# Designing a nanobody against a Bdellovibrionota HPt domain-containing protein

Target, an HPt domain-containing protein: MLILIFTRSTPISSLKNIPEELLPLIPGYLENRSKELLELRSLVSSNDLEGIKKIGHKLAGNAGSYGLPELGAIGAKLEESVIMDNINSLLNEYESLLKNYQEDISKL

Starting nanobody, numbered sequentially along the chain: QVQLQESGGGLVQAGGSLRLSCAASGSNSGKSIWTWYRQAPGKQREWVATMFNEVNERYASSVEGRFTLSRDNAKNTVYLQMNSLKPEDTAVYYCNLYKELTRYWGQGTQVTVSS

Computed backbone of the complex, before any changes:
Amino acid sequence: MLILIFTRSTPISSLKNIPEELLPLIPGYLENRSKELLELRSLVSSNDLEGIKKIGHKLAGNAGSYGLPELGAIGAKLEESVIMDNINSLLNEYESLLKNYQEDISKL
Amino acid sequence: QVQLQESGGGLVQAGGSLRLSCAASGSNSGKSIWTWYRQAPGKQREWVATMFNEVNERYASSVEGRFTLSRDNAKNTVYLQMNSLKPEDTAVYYCNLYKELTRYWGQGTQVTVSS
């Protein structure tokens, strides 16, 4: 039997995997991700699944090295998604994560 | 939107000190992260120091112990106190403000350290 536990840690836990030396780089990384979110919403409007998959692949590949595995998981889901309603839900989650990371890093 | 103005740069002898200022105009009542970068001629821009908040500051290893961040909330201004300056610190220094997932940049102020 597989037991799946969905828990959201405290706000500081969202930063727990960020290497100390990378903390000063996180603002720029998040700014670039917010620009990519706008690009993703445009790709949804134009029904461009291949464009969405490419951005999802890049996000899945780079977010872990910045210590942001939840963002990488969204990238992987975007890479696999073919239904626009599901993609829109993922983009809303993406936006919420970015805002949470912004809030948490300003409170470090 | 927010506009940033750096000041306090200039020419100084090695071992000397300068204090850079970065003043924000416009509303800055929310939480903001302040960063100094510098760029020497022919080199890529490099990170110098970040103030995440008044109790959490980070410095590049090349400046730690010599440079100190501080702020004056009433003036919407962050300062970079630069002591024991070396010729290697010669660069244009840029202030950056990160707020609401957006980075705002100043125009830069020149610091020149002569030996």

All structures and binding effects here are computed predictions, with no experimental measurements behind them.

## CDR3 and the binder's aromatic contacts

Problem 1. In CDR3, binder Leu101 rests against target Ser34, Leu98 and Gln102, and its backbone hydrogen-bonds to Gln102. How should Leu101Arg rank against the starting nanobody?

Solution. Far above it in predicted binding. Arg101 forms a salt bridge with target Glu31 and the binder shifts, so charge pairing probably contributes. This design becomes the parent, the best so far, on which further swaps are made.

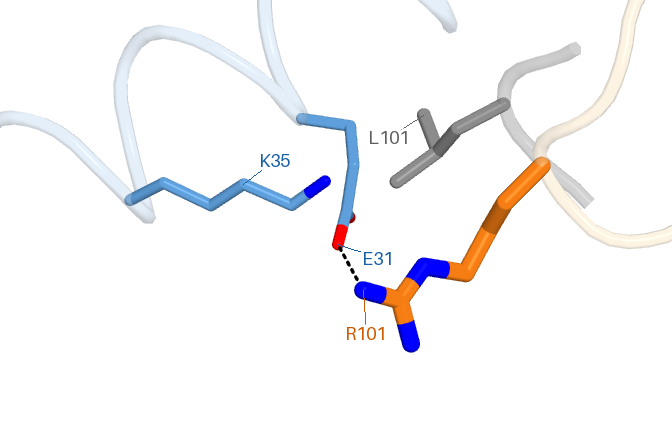
Leu101Arg near target Glu31 and Lys35, with the old binder laid onto the new pose, the old side chain gray, the new one orange and target residues blue. Here and below, any dashes link polar atoms that lie close in one sampled model; the text goes by what most predictions agree on, which may be fewer bonds.

Problem 2. Binder Arg58 bonds with target Ser9 and Glu20, binder Tyr98 touches target Pro27 and Gly28, and binder Glu100 has no steady partner. What do Arg58Lys, Tyr98Phe and Glu100Tyr do to binding?

Solution. They greatly weaken predicted binding, and the parent stays. No reliable bound arrangement emerges, and this design alone cannot apportion blame.

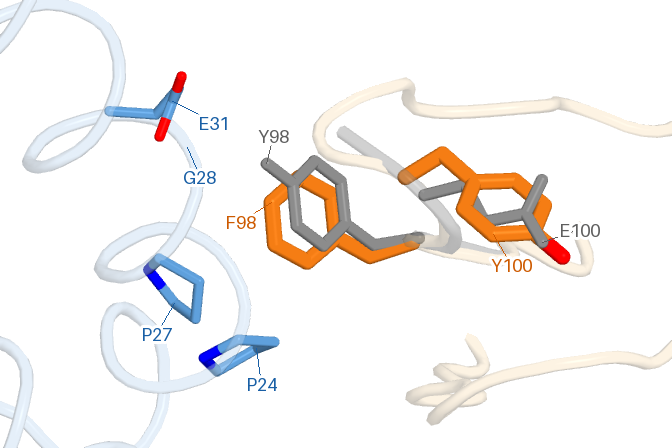
Tyr98Phe and Glu100Tyr, laid onto the parent's pose, with target Pro24, Pro27, Gly28 and Glu31.

Problem 3. Binder Arg101 pairs with target Glu31. Is Arg101Asp expected to increase affinity?

Solution. No, a large decrease is expected. The binder has no clear placement, plausibly because an attraction to target Glu31 becomes a repulsion.

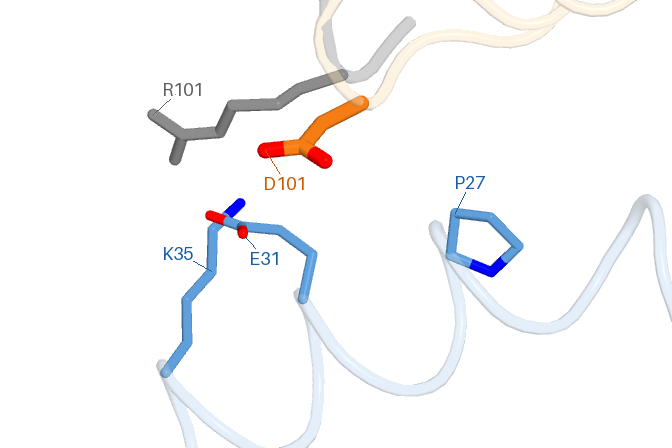
Arg101Asp, laid onto the parent's pose, with target Pro27, Glu31 and Lys35.

Problem 4. Binder Tyr98 lies on target Pro27 and Gly28, while binder Glu100 lacks a lasting contact. Do Tyr98Phe and Glu100Tyr make a stronger or weaker binder?

Solution. Much weaker, by prediction, with no dependable docking. The pair is therefore damaging even with binder Arg58 intact.

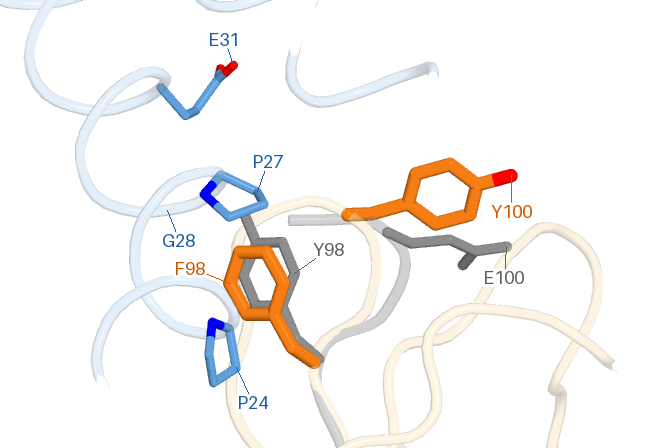
Tyr98Phe and Glu100Tyr, overlaid on the parent's pose, near target Pro24, Pro27, Gly28 and Glu31.

Problem 5. In CDR2, binder Phe52 sits against target Leu23, Pro24 and Leu108. How should Phe52Tyr rank against the parent?

Solution. Far below it in predicted binding, without a settled pose. The added hydroxyl may fit this nonpolar patch poorly in the parent's orientation.

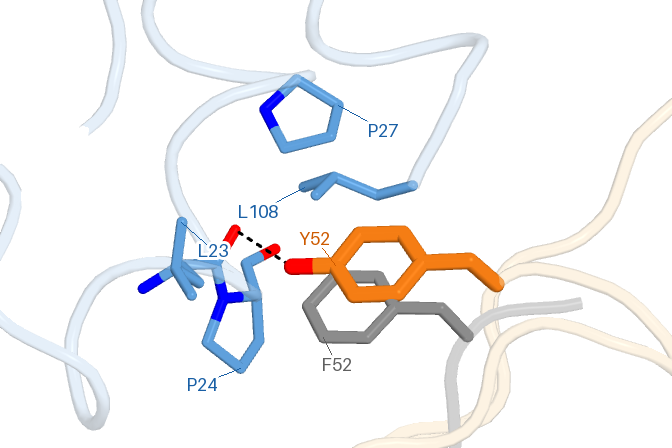
Phe52Tyr with target Leu23, Pro24, Pro27 and Leu108.

Problem 6. Binder Glu100 makes no consistent contact with the target. What does Glu100Tyr alone do to binding?

Solution. It sharply weakens predicted binding and leaves the placement uncertain. The contacts do not explain why. This swap could account for the losses in designs 2 and 4, leaving Tyr98Phe unjudged.

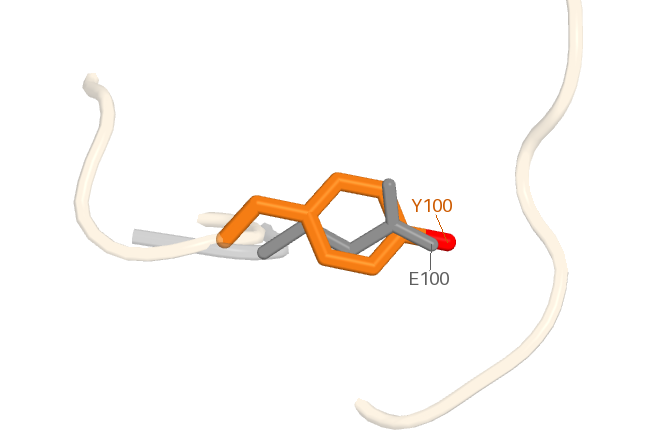
Glu100Tyr, laid onto the parent's pose, with no target residue near enough to draw.

Problem 7. The binder's Phe52 touches target Leu23, Pro24 and Leu108, its Tyr98 touches target Pro27 and Gly28, and its Arg101 pairs with target Glu31. Are Phe52Tyr, Tyr98Phe and Arg101Leu expected to increase affinity?

Solution. Yes, an increase is expected, and all three carry forward. The pose shifts and Leu101 recovers its original contacts. Tyr52 hydrogen-bonds to the backbone of target Leu23, while Phe98 meets target Pro27, Leu30 and Gln102.

Only the two aromatic swaps now distinguish this design from the start, so they share the credit. Phe52Tyr hurts in design 5, which suggests that its hydroxyl needs an orientation that offers it a partner.

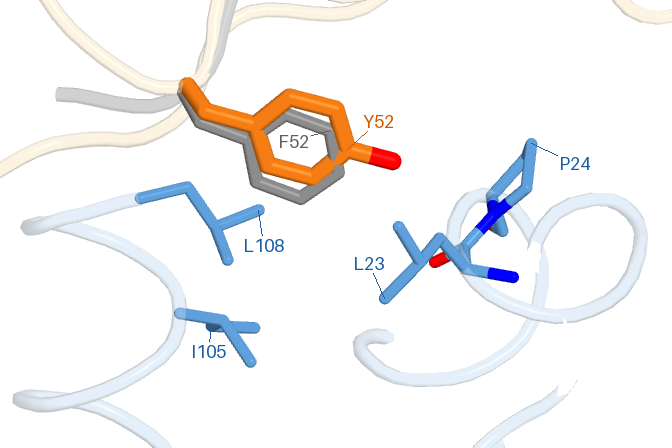
Phe52Tyr, with the old binder laid onto the new pose, near target Leu23, Pro24, Ile105 and Leu108.

## The target's chain end and exposed glutamates

Problem 8. Binder Glu54 has no steady partner, while binder Asn56 touches target Leu108 and hydrogen-bonds to its backbone. Do Glu54Gly and Asn56Lys make a stronger or weaker binder?

Solution. Stronger in the prediction, giving a new parent. Binder Gly54, Val55 and Lys56 all form backbone-to-backbone hydrogen bonds with target Leu108. Lys56 also lies along target Leu23 and Leu108 and forms a salt bridge with target Glu20. Glycine may let the loop wrap the chain end while lysine supplies a complementary charge, but neither is tested alone.

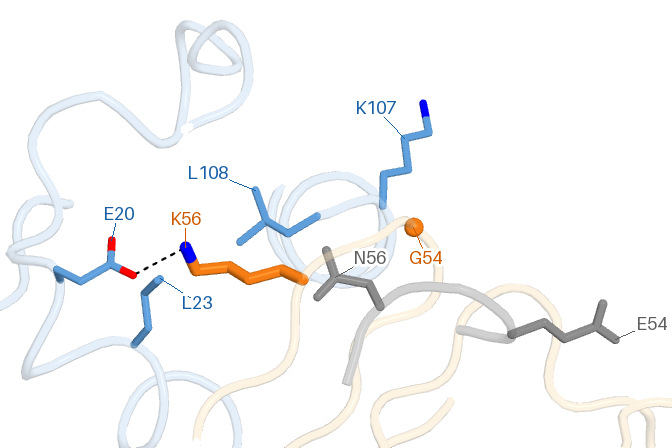
Asn56Lys and Glu54Gly with target Glu20, Leu23, Lys107 and Leu108.

Problem 9. Binder Arg103 covers target Pro27, Gly28 and Glu31, holding the last through a salt bridge and a backbone hydrogen bond. Where should Arg103Ser rank?

Solution. Below the parent in predicted binding, so arginine stays. Serine still hydrogen-bonds to target Glu31, but the salt bridge and packing disappear. Charge and reach both seem useful here.

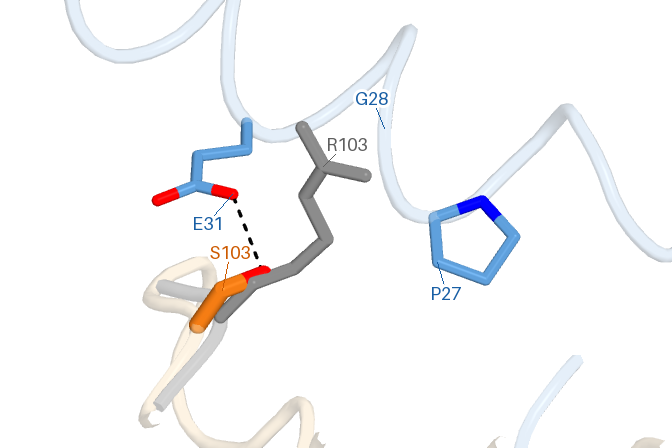
Arg103Ser with target Pro27, Gly28 and Glu31.

Problem 10. In CDR1, binder Lys31 touches target Glu103 and bonds through its backbone to target Gln102. Binder Phe98 rests on target Pro27, Leu30 and Gln102. What do Lys31Arg and Phe98Leu do to binding?

Solution. They weaken predicted binding greatly, and no convincing complex forms. Leucine may fill the ring's space poorly, though the arginine could also be responsible.

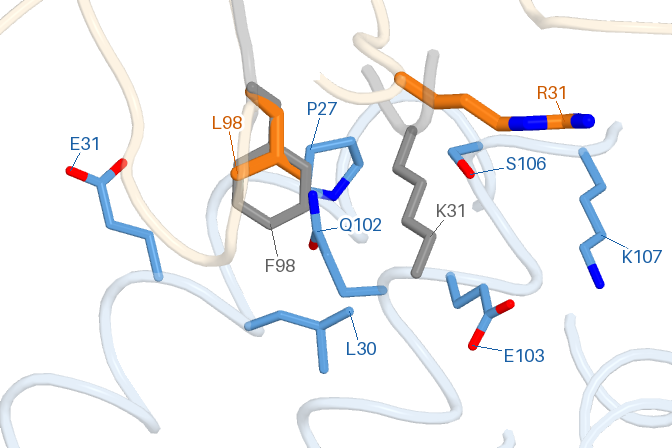
Phe98Leu and Lys31Arg with target residues including Pro27, Leu30, Gln102 and Glu103.

Problem 11. Binder Tyr52 touches target Ile105 and Leu108. Binder Arg58 lies against target Glu20 and Pro24, bonding to the glutamate's backbone. Are Tyr52Met and Arg58Lys expected to increase affinity?

Solution. No, a steep decrease is expected, with no trustworthy pose. Flexible methionine may be a poor substitute for a flat ring, although the swaps are not separated.

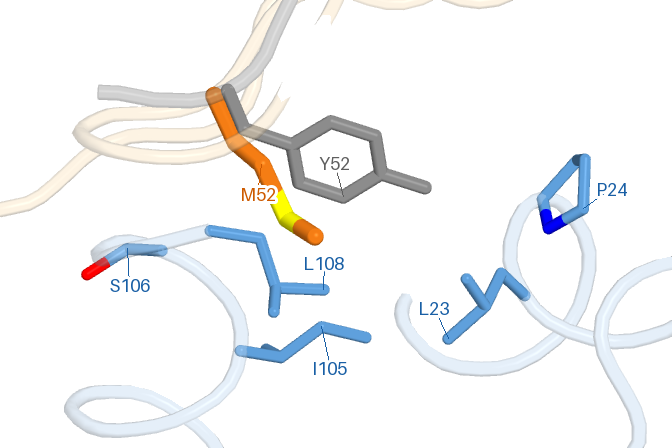
Tyr52Met, laid onto the parent's pose, with target Leu23, Pro24, Ile105, Ser106 and Leu108.

Problem 12. Binder Asn53 bonds backbone to backbone with target Ser106, and binder Arg58 contacts target Glu20 and Pro24. Do Asn53Gly and Arg58Lys make a stronger or weaker binder?

Solution. Stronger, as modelled, and this becomes the parent. Lys58 lies against target Glu20, Leu23 and Pro24 and forms a salt bridge with the glutamate. Gly53 keeps the bond to target Ser106, and binder Gly54 now joins it. Loop flexibility, charge pairing or both may help. Lysine is evidently acceptable at binder position 58, which points toward methionine as the trouble in design 11.

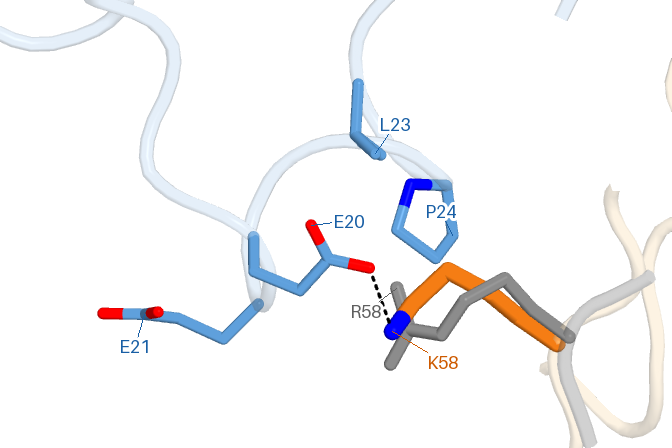
Arg58Lys with target Glu20, Glu21, Leu23 and Pro24.

## The target's nonpolar face and the loops around it

Problem 13. Binder Ile33 touches target Pro27, Ile105 and Ser106. Binder Tyr52 nestles among target Leu23, Ile105 and Leu108, bonding to the Leu23 backbone. How should Ile33Tyr with Tyr52Phe rank against the parent?

Solution. Far below it in predicted binding. Tyr33 takes over the hydrogen bond to target Leu23 but loses target Ser106, and Phe52 no longer touches target Ile105. Moving the hydroxyl apparently preserves the bond at the expense of fit.

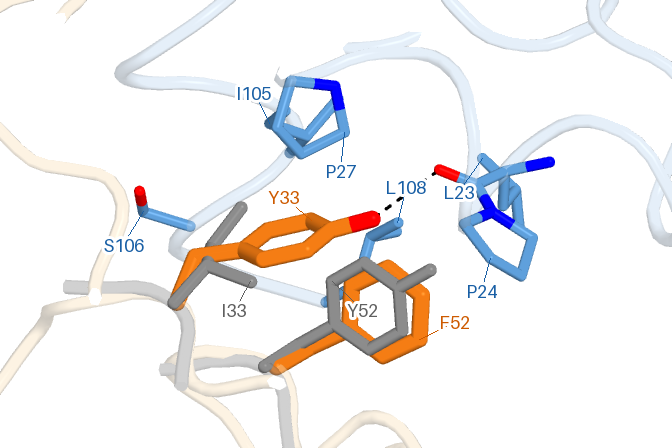
Tyr52Phe and Ile33Tyr with target residues including Leu23, Pro27, Ile105 and Leu108.

Problem 14. Binder Gly53 and Gly54 bond to the backbone of target Ser106, and Gly54 also to that of target Leu108. What do Gly53Leu and Gly54Tyr do to binding?

Solution. Predicted binding falls sharply, and the binder cannot be placed reliably. Since these positions also accept asparagine and glutamate in earlier parents, the likely problem is bulky, hydrophobic side chains on a closely fitted turn.

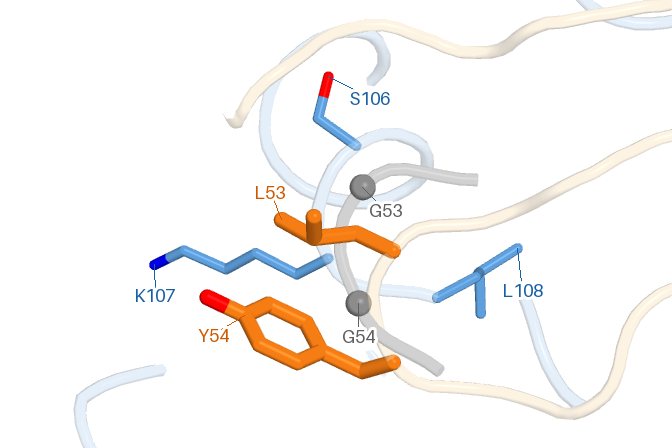
Gly54Tyr and Gly53Leu with target Ser106, Lys107 and Leu108.

Problem 15. Binder Phe98 contacts target Pro27, Leu30 and Gln102, while binder Leu101 contacts target Ser34, Leu98 and Gln102. Are Phe98Thr and Leu101Phe expected to increase affinity?

Solution. No, a large drop is expected. Thr98 retains only target Pro27. Phe101 additionally reaches target Leu30 and Lys99 but loses the backbone bond to target Gln102, and binder Arg103 loses its salt bridge. A ring at 101 seemingly cannot replace one at 98.

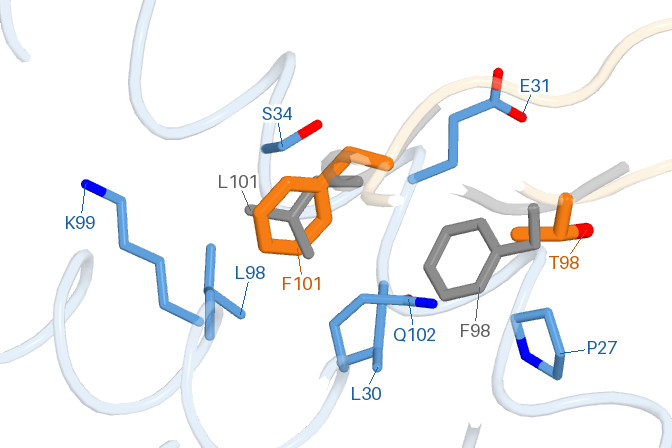
Leu101Phe and Phe98Thr with target residues including Pro27, Leu30, Ser34, Leu98 and Gln102.

Problem 16. Binder Tyr52 and Lys56 both touch target Leu23 and Leu108, and the lysine pairs with target Glu20. Do Tyr52Glu and Lys56Phe make a stronger or weaker binder?

Solution. Far weaker, by prediction. The binder docks differently, with Glu52 hydrogen-bonding to target Ser81, Val82, Ile83 and Asn86, and Phe56 touching target Ile83. Placing a charge on the nonpolar patch while removing a salt bridge probably spoils the original site.

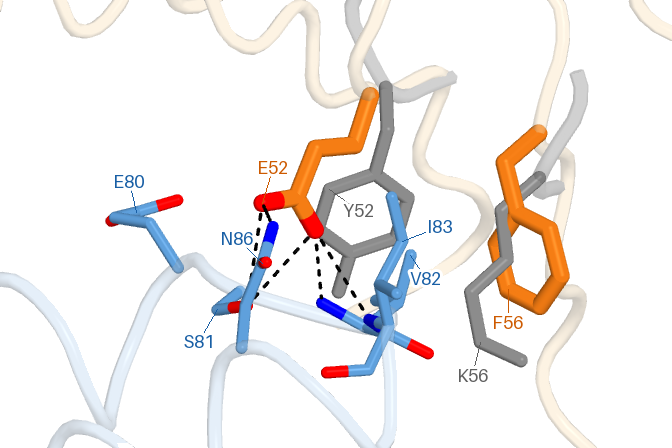
Tyr52Glu and Lys56Phe, with the old binder laid onto the new pose, near target Ser81, Val82, Ile83 and Asn86.

Problem 17. Binder Val55 bonds backbone to backbone with target Leu108, and binder Leu101 sits on target Ser34, Leu98 and Gln102. Where should Val55Asn with Leu101Lys rank?

Solution. Far below the parent in predicted binding. In a different pose, Asn55 has no steady partner and the Lys101 backbone bonds to target Ser13. Either swap could be responsible, but the benefit of a positive residue in design 1 may be specific to arginine or to that earlier setting.

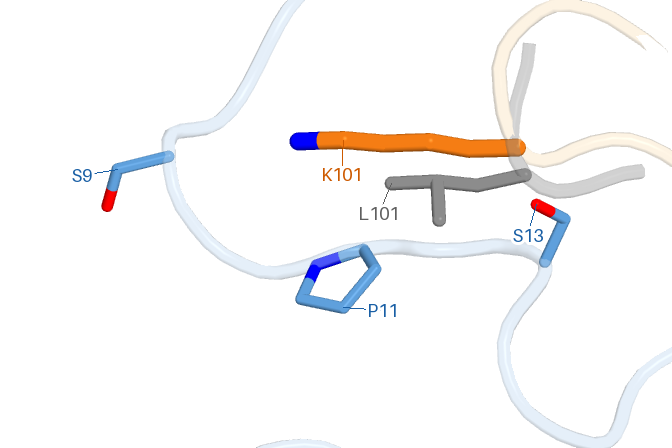
Leu101Lys, with the old binder laid onto the new pose, near target Ser9, Pro11 and Ser13.

Problem 18. Binder Gly53 bonds to target Ser106, and binder Phe98 lies on target Pro27, Leu30 and Gln102. What do Gly53Leu and Phe98Met do to binding?

Solution. They greatly weaken computed binding, leaving no well-defined complex. Crowding the turn and removing the ring are both plausible causes, and each echoes an earlier loss.

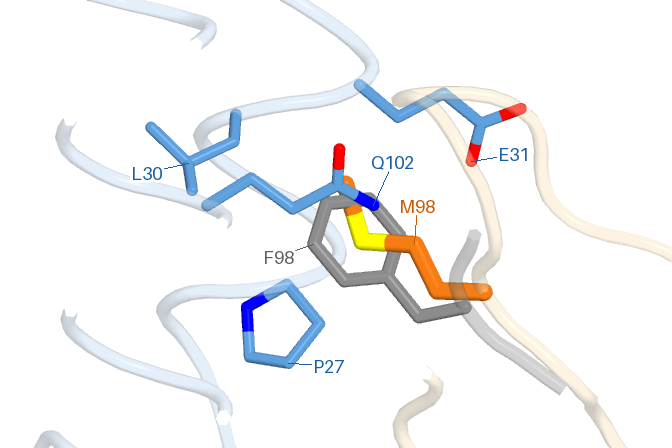
Phe98Met with target Pro27, Leu30, Glu31 and Gln102.

Problem 19. Binder Phe98 and Leu101 both meet target Gln102, the ring also touching target Pro27 and Leu30. Binder Arg103 pairs with target Glu31. Are Phe98Leu, Leu101Val and Arg103Gly expected to increase affinity?

Solution. No, a large decrease is expected. The pose shifts, and although Val101 keeps the leucine's partners, binder Leu98 misses target Leu30 and Gly103 only grazes target Glu31. Losing the ring and the salt bridge together probably outweighs the contacts that remain.

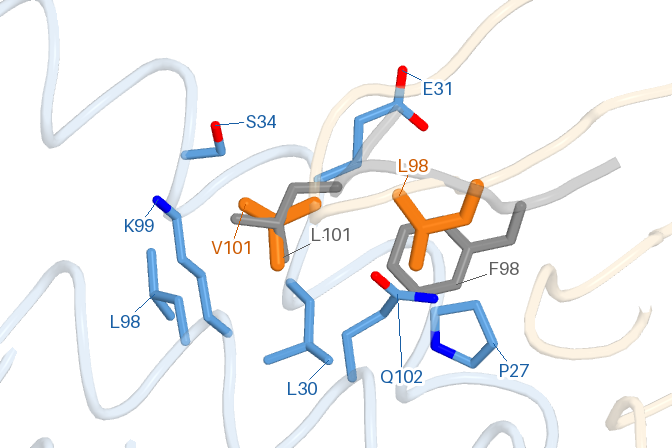
Leu101Val and Phe98Leu with target residues including Pro27, Leu30, Glu31, Ser34 and Gln102.

## The interface as a whole

Design 12 is the best overall, with a confidently modelled interface and far better predicted binding than the start. It carries Phe52Tyr, Asn53Gly, Glu54Gly, Asn56Lys, Arg58Lys and Tyr98Phe.

Final nanobody: QVQLQESGGGLVQAGGSLRLSCAASGSNSGKSIWTWYRQAPGKQREWVATMYGGVKEKYASSVEGRFTLSRDNAKNTVYLQMNSLKPEDTAVYYCNLFKELTRYWGQGTQVTVSS

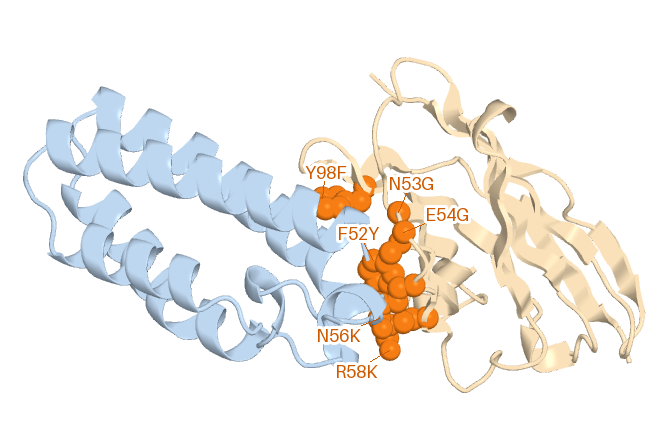
The final complex, with the target pale blue, the binder pale orange and side chains that differ from the start as orange spheres.

The predictions favor an aromatic and aliphatic center. Binder Tyr52 covers target Leu23, Ile105 and Leu108 while bonding to the Leu23 backbone, and binder Phe98 covers target Pro27, Leu30 and Gln102. Binder Ile33, Trp47 and Leu101 complete the packing. Around this center, the predictions favor glycines at binder positions 53 and 54, in a loop whose backbone pairs with target Ser106 and Leu108. They also favor long, positive side chains facing the acids: binder Lys56 and Lys58 for target Glu20, and binder Arg103 for target Glu31.

In the binder, the predictions disfavor bulky hydrophobic residues at 53 and 54, loss of the rings at 52 and 98, tyrosine at 100, aspartate at 101 and a short side chain at 103. Many of these preferences rest on combined swaps, and positions 52 and 101 suggest that a side chain's value depends on its neighbors and on the pose they share.